Nanobody variants against a gammaproteobacterial cellulose synthase

This site on cellulose synthase from Gammaproteobacteria posed a problem of mixed chemistry. Built largely from strands, it set charged and small polar side chains among aromatic and aliphatic ones, so a binder had to cover nonpolar surface while satisfying hydrogen-bonding groups. All structures and binding effects here were computed and would need experimental confirmation.

Target: MATGATLYVFRIDLADQDRNLYGSHSLKVARHPSETAERMVARVLAWCLHADEQLSFGKGLSNPEEADLWLHDDGGDVVHWIEVGEPEPERLKKAARQGRKVSVLGYLRSQPVWWQKQGAAIRQLKDVTVQQVPWEVIQQLASDLPRQVSWQVMISEGMFYITQADGETIECPIETLHD

Starting nanobody: QVQLVESGGGLVQAGGSLRLSCAVSGRTFSDYSMGWFRQAPGKEREFVAGIFALFGTTYVADSAKGRFTISRDNAKNSVYLQMDSLKPEDTALYYCAANDINRGYSFFRASNYDYWGQGTQVTVSS

The two are predicted to dock like this:
């Protein structure tokens, strides 16, 4: 009956030169059995892209009241809602209410089809940013992930530079589709 | 239970050099990202240089870039700040700080550091 999430630890040296944010972080990330390794990696990259002291992961898949990641202010209100994948415009419209900032990080191979189909509706929404990373890079990062992962992540001029424990650096462009 | 002890401060003429050291007591030095901060009289504490826990990458504030170098020696549980081409504007109390990566904080803000030393004075005369 019960199926438990697998706990991954991502130890990250983050140097975000676009935001002047620098630090070393240890992230505990729960991966549910229905979540692909690629989606988990996308959530971690979204964390790096939007890193903040108050940024947290949502509980996981298929909870309509939870973002994939979200930022709360000191009063407990959500001020930044972050989705990974290909959310429906109705979900983004709901997320953006009350003037919230909304970000989408696309990572799936189907991104061009999704954007062709949904992009017009999404562009009508206020305070929504849509970005994407290449599927092939996500697949590479997700391949044979150990339970403890060490990455150096540099963000500069719209690129991730991800150095893995073996010293290999992977370049991952971040394309802005809207906003 | 983590203690940080700075040393190496002093009086030096402009153009001179000093090497600051920070000895860190405690069990898990390799889990700490380390930073140097400074505070001149009447000013807020400002970031000078940092060194990451995992890959040892360094970042130096613009005011010190090209003149200051941060390094670490995990075998000696120590962090160093080599300061060259010193200017009177570098006069300040210099603090070593440590951030435990398991807390997930950014080290370029003073509020994000868990542990602080008492400081060592650097005075640069013209």

Numbering ran sequentially along each chain, without an antibody scheme. Each mutant was made from the running best, initially the starting nanobody.

I101D+R109K was a predicted regression from the running best. In CDR3, I101 had rested against target S24 and H25 and paired backbones with S26, while R109 had grazed target E53. The mutant could not be placed reliably; burying a charge at 101 may have been costly.

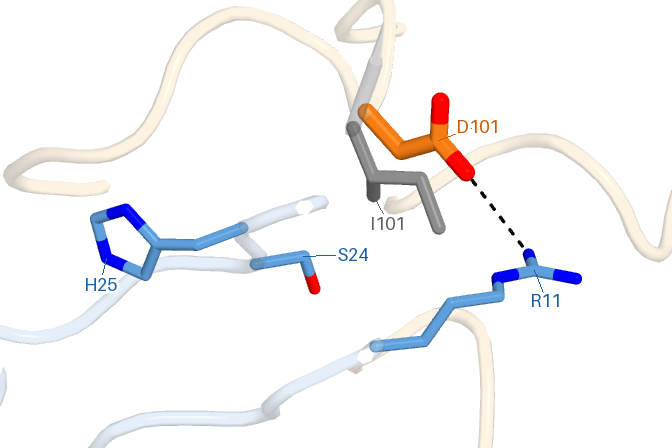
I101D beside target R11, S24 and H25, with the old side chain gray, the new one orange and target residues blue. Here and below, any dashes link polar atoms that lie close in one sampled model; the text counts only contacts that most of the models share.

Altering the binder by A53F+N112V loosened its predicted grip. The backbone of CDR2 residue A53 had hydrogen-bonded to target S24, and N112 in CDR3 to target E53. The new contacts were uncertain, but phenylalanine may have crowded the strand, and valine offered no polar side chain.

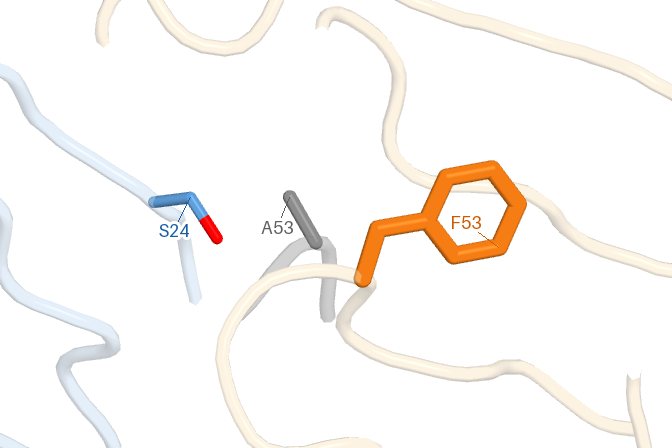
A53F beside target S24.

Predicted binding with I101Y worsened greatly. No dependable pose emerged, but this single mutation suggested that the space isoleucine filled against target S24 and H25 did not suit a large aromatic ring.

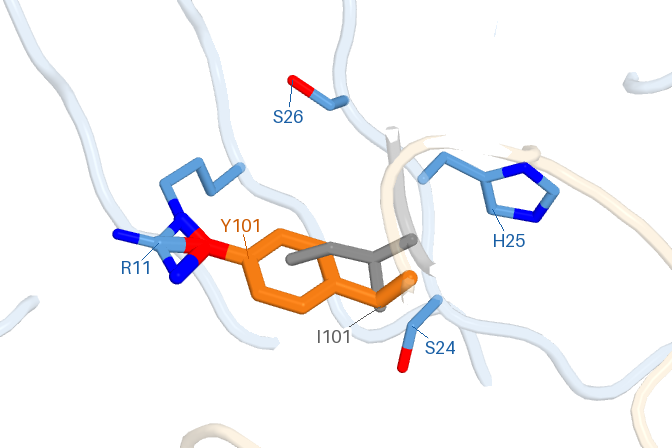
I101Y with target R11, S24, H25 and S26.

Next came S33R+F55Y, which badly hurt predicted binding. S33 in CDR1 had only brushed target S24, whereas F55 in CDR2 had lain against target D13, S150, W151, Q152 and Q164, its backbone bonded to D13. The mutant's placement was unresolved; either the long arginine or the added hydroxyl could have interfered.

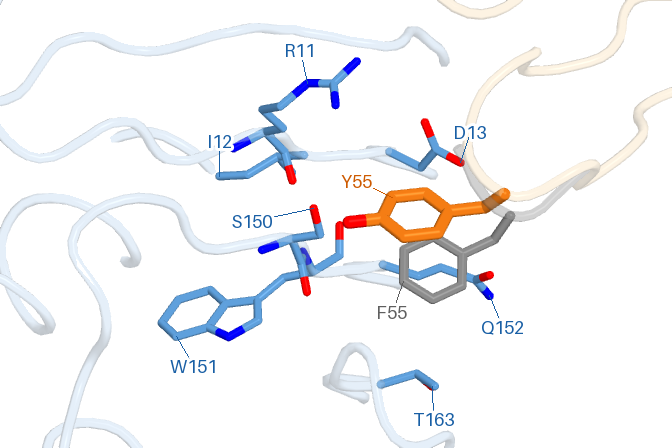
F55Y laid onto the earlier pose, near target D13, W151 and Q152.

For D31N+F55W, expected binding was far weaker than the running best's. The mutations removed the charge behind a salt bridge from CDR1 residue D31 to target R11 and enlarged the ring beside target W151. Either might explain the loss, and no reliable structure emerged.

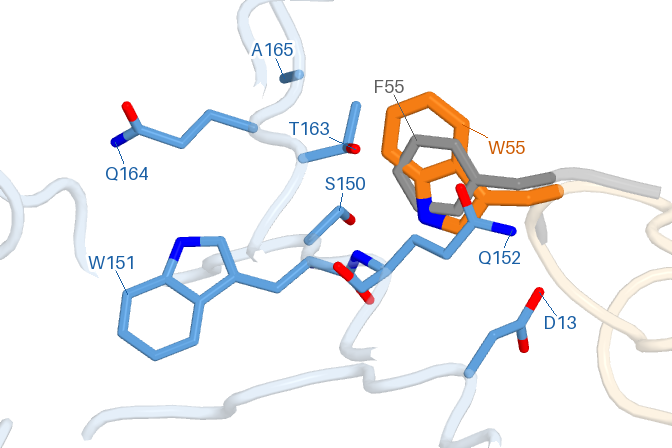
F55W with target D13, W151 and Q164.

S33T+R109W registered as a step back in predicted binding. The original residues had made only glancing contact with target S24 and E53, respectively, and the new arrangement was uncertain, so the contacts did not explain this result.

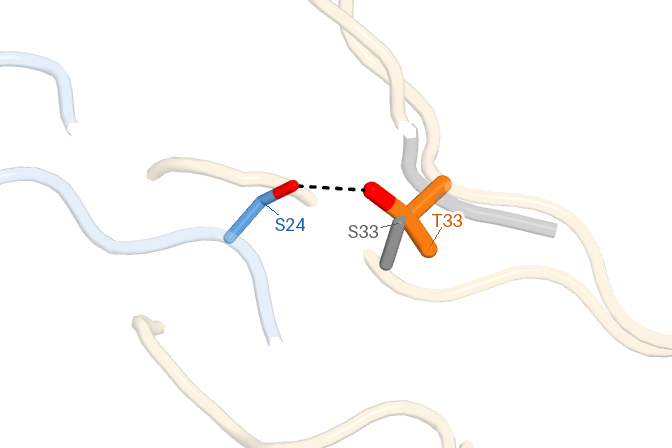
S33T beside target S24.

With A53T+F55Y, the binder's modelled grip loosened sharply, leaving no trustworthy pose. Threonine added a branch beside the backbone bond to target S24, and tyrosine added a hydroxyl to the ring by target Q152. A second large loss involving F55Y cast suspicion on that mutation without isolating it.

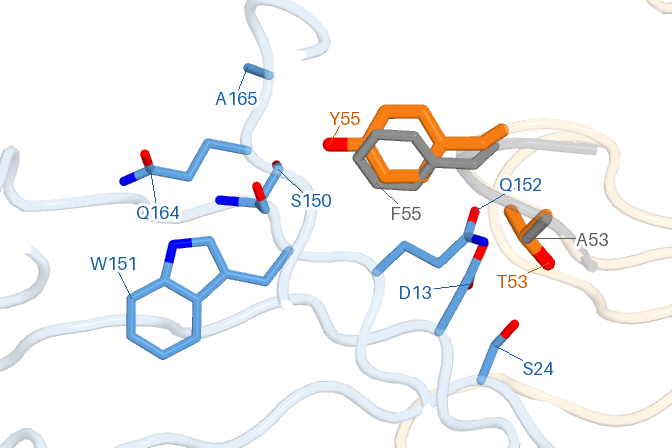
A53T and F55Y with target D13, S24 and Q152.

Computed binding with F55S+I101S fell steeply. The binder's F55 had covered target S150 through Q152, and I101 had covered S24 and H25. Although their positions could not be established, two small serines probably supplied too little nonpolar surface.

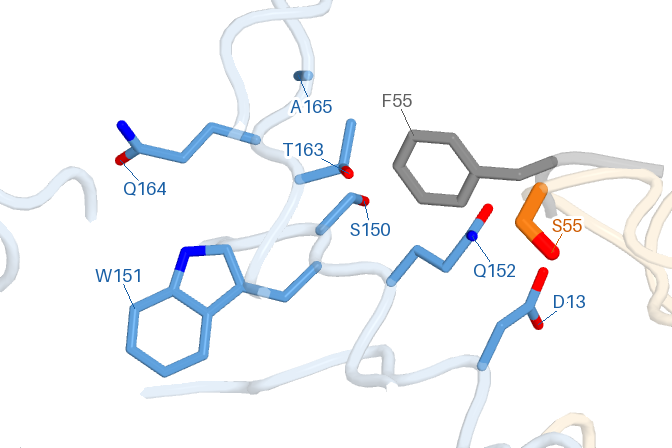
F55S laid onto the earlier pose, near target S150, W151 and Q152.

F55L+F107L did great harm to predicted binding. Like F55, CDR3 residue F107 had made packing contacts, lying along target Y22 and G23 and pairing backbones with Y22. The mutant's geometry was doubtful, but the result suggested that hydrophobicity alone could not replace a flat ring at one or both positions.

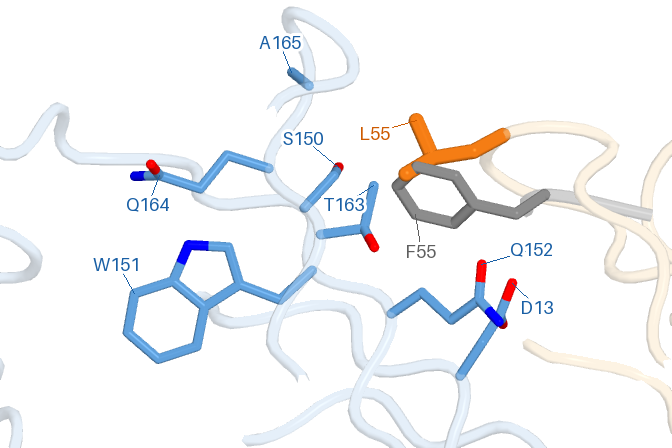
F55L with target D13, W151 and Q152.

For F107T, binding was expected to be weaker than the running best's. This isolated a cost at binder position 107, plausibly lost ring packing against target Y22 and G23, though threonine's contacts could not be assigned.

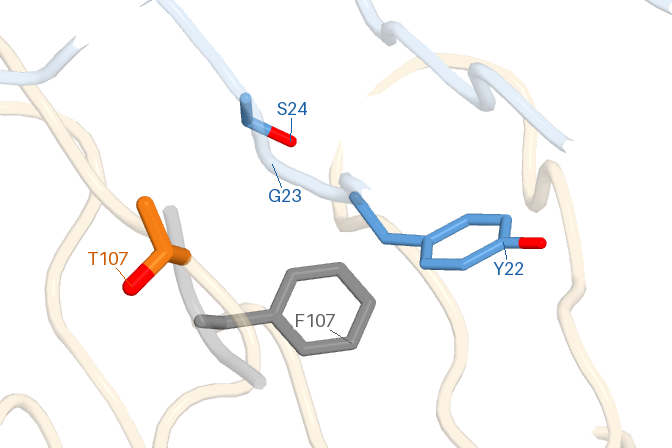
F107T with target Y22, G23 and S24.

G104Y+F107Q marked a predicted decline, with no settled pose. The backbone of G104 in CDR3 had hydrogen-bonded to target H25. Tyrosine may have restricted or crowded that loop, while glutamine gave up the ring beside target Y22.

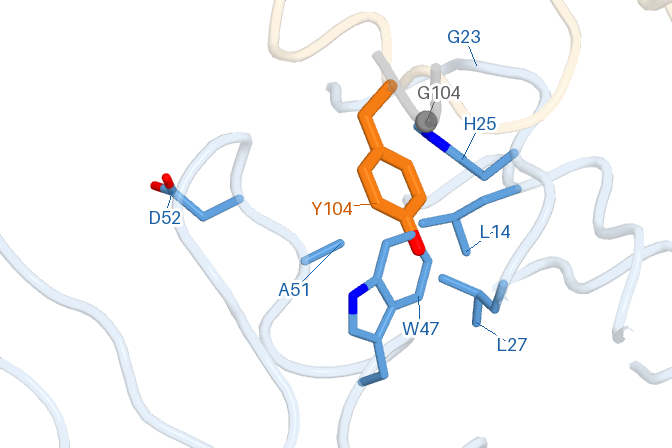
G104Y laid onto the earlier pose, near target H25, L27 and W47.

Changing the binder by F107T+R109K weakened its modelled hold and left its placement unclear. Lysine kept the positive charge that had sat near target E53, so the loss of the ring at 107, already costly alone, seemed sufficient explanation.

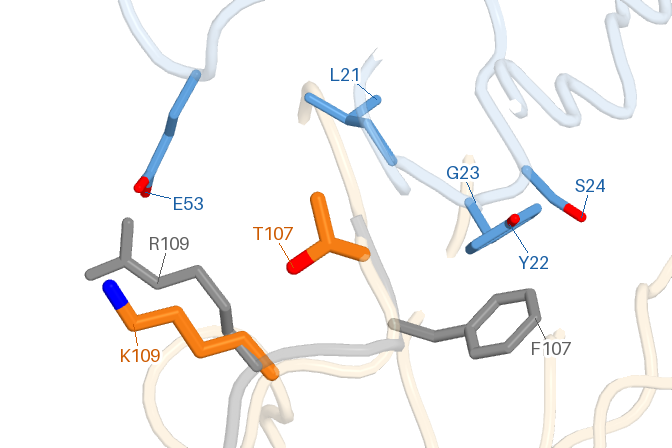
F107T and R109K with target Y22, G23 and E53.

Predicted binding with I101Q+N112K deteriorated greatly. Glutamine made the side chain facing target S24 and H25 polar, and lysine replaced a hydrogen-bond partner of target E53. No credible pose showed whether lysine could exploit that glutamate's opposite charge.

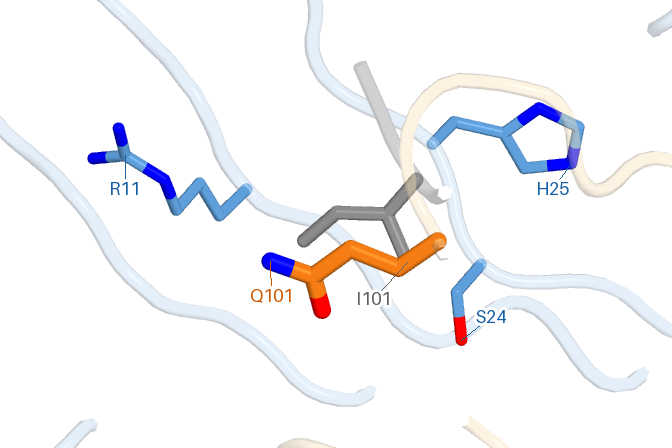
I101Q with target R11, S24 and H25.

Next was L54I+N102Y, which helped predicted binding and became the running best. In CDR2, I54 kept leucine's packing against target R11 and D13 and its backbone bond to D13, but lost contact with I12. In CDR3, Y102 traded a hydrogen bond to target S26 for packing against it. These contacts did not clearly explain the gain, and neither mutation was tested alone.

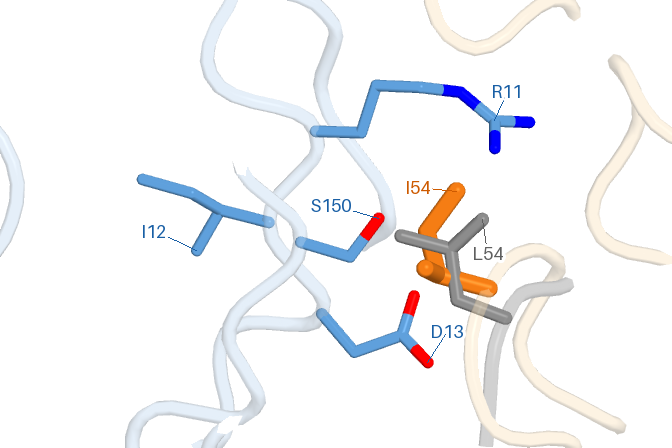
L54I with target R11, I12, D13 and S150.

For I54M+I101F, expected binding was far weaker than the running best's, and the pose was indeterminate. I54 had lain against target R11 and D13, and I101 against S24 through S26. The loss echoed I101Y, suggesting that rings fitted poorly at 101, although flexible methionine could have contributed.

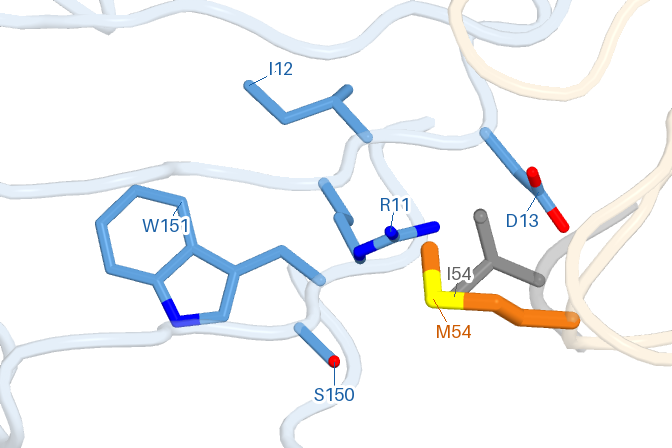
I54M with target R11, I12 and D13.

Y102N+N112S was a large predicted improvement and was carried forward. Restoring N102 recovered the hydrogen bond to target S26. Whereas N112 had by then only skimmed target E53, S112 bonded to it through both side chain and backbone. Elsewhere, binder Y105 gained packing against target L27 and hydrogen bonds to W47 and the L55 backbone, while binder F107 lost its packing and backbone pairing with target Y22. The shorter serine may have let CDR3 resettle, but the two mutations were not separated.

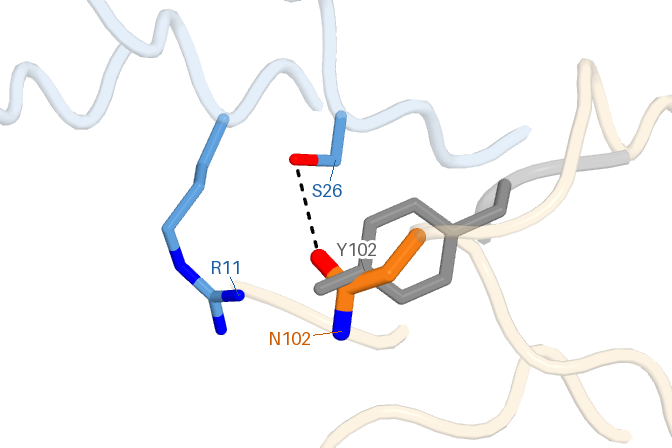
Y102N with target R11 and S26.

Altering the binder by S106R tightened its predicted grip, and the mutation was kept. This CDR3 position retained its backbone bond to target H25 but lost backbone pairing with S24. Binder F107 regained packing against target Y22, while binder Y105 lost its hydrogen bonds to target W47 and L55. Arginine formed no salt bridge, so the benefit may have come indirectly through loop shape.

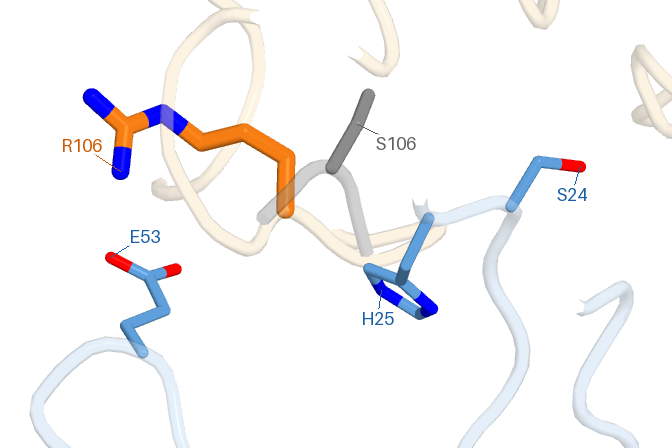
S106R with target S24, H25 and E53.

Predicted binding with I54W+Y105L held about level, so the running best stayed. W54 kept isoleucine's contacts and added target I12 and S24 through S26. L105 stayed on target H25 but left L27, W47 and L55 for L21 and A51 through E53, with backbone bonds to Y22 and E53. Binder F55 and G104 also gained contacts, but I101 lost its packing against target S24 and H25, and N102 its bond to S26. Gains and losses apparently cancelled.

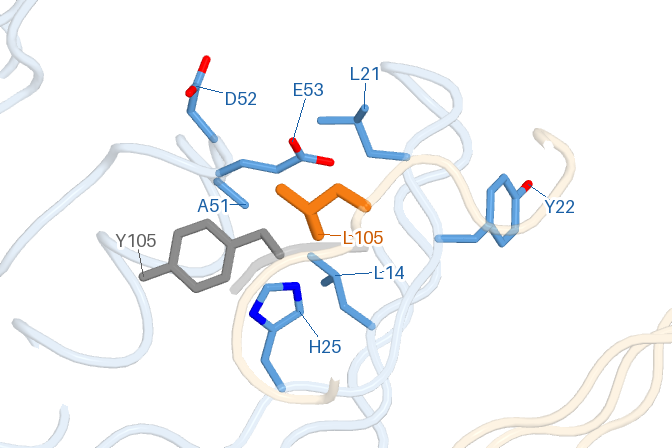
Y105L, with the old binder laid onto the new pose, near target L21, Y22, H25 and E53.

The best design overall was L54I+S106R+N112S, with a confidently modelled interface and far better predicted binding than the start.

Final nanobody: QVQLVESGGGLVQAGGSLRLSCAVSGRTFSDYSMGWFRQAPGKEREFVAGIFAIFGTTYVADSAKGRFTISRDNAKNSVYLQMDSLKPEDTALYYCAANDINRGYRFFRASSYDYWGQGTQVTVSS

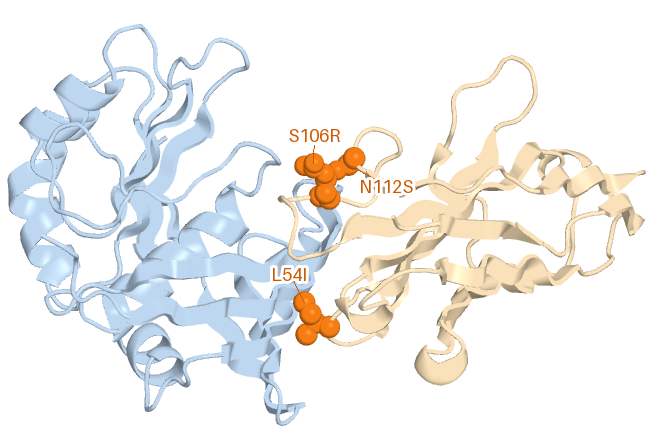
The final complex, with the target pale blue, the binder pale orange and side chains differing from the start as orange spheres.

Against this target, the predictions favored a binder with phenylalanine at 55 against target S150 through Q152, isoleucine at 101 along target S24 through S26, and phenylalanine at 107 near target Y22. Binder F52, Y59 and F108 also surrounded that tyrosine, and Y105 lay against target L27 and W47. The favored design combined a hydrophobic residue at 54 with asparagine at 102 for target S26, arginine at 106, and a small hydrogen-bonding serine at 112 for target E53. Positions 54 and 105 tolerated a joint change. The predictions argued against aromatic, polar or charged replacements at 101 and against giving up phenylalanine at 55 or 107, although only I101Y and F107T showed those costs in isolation.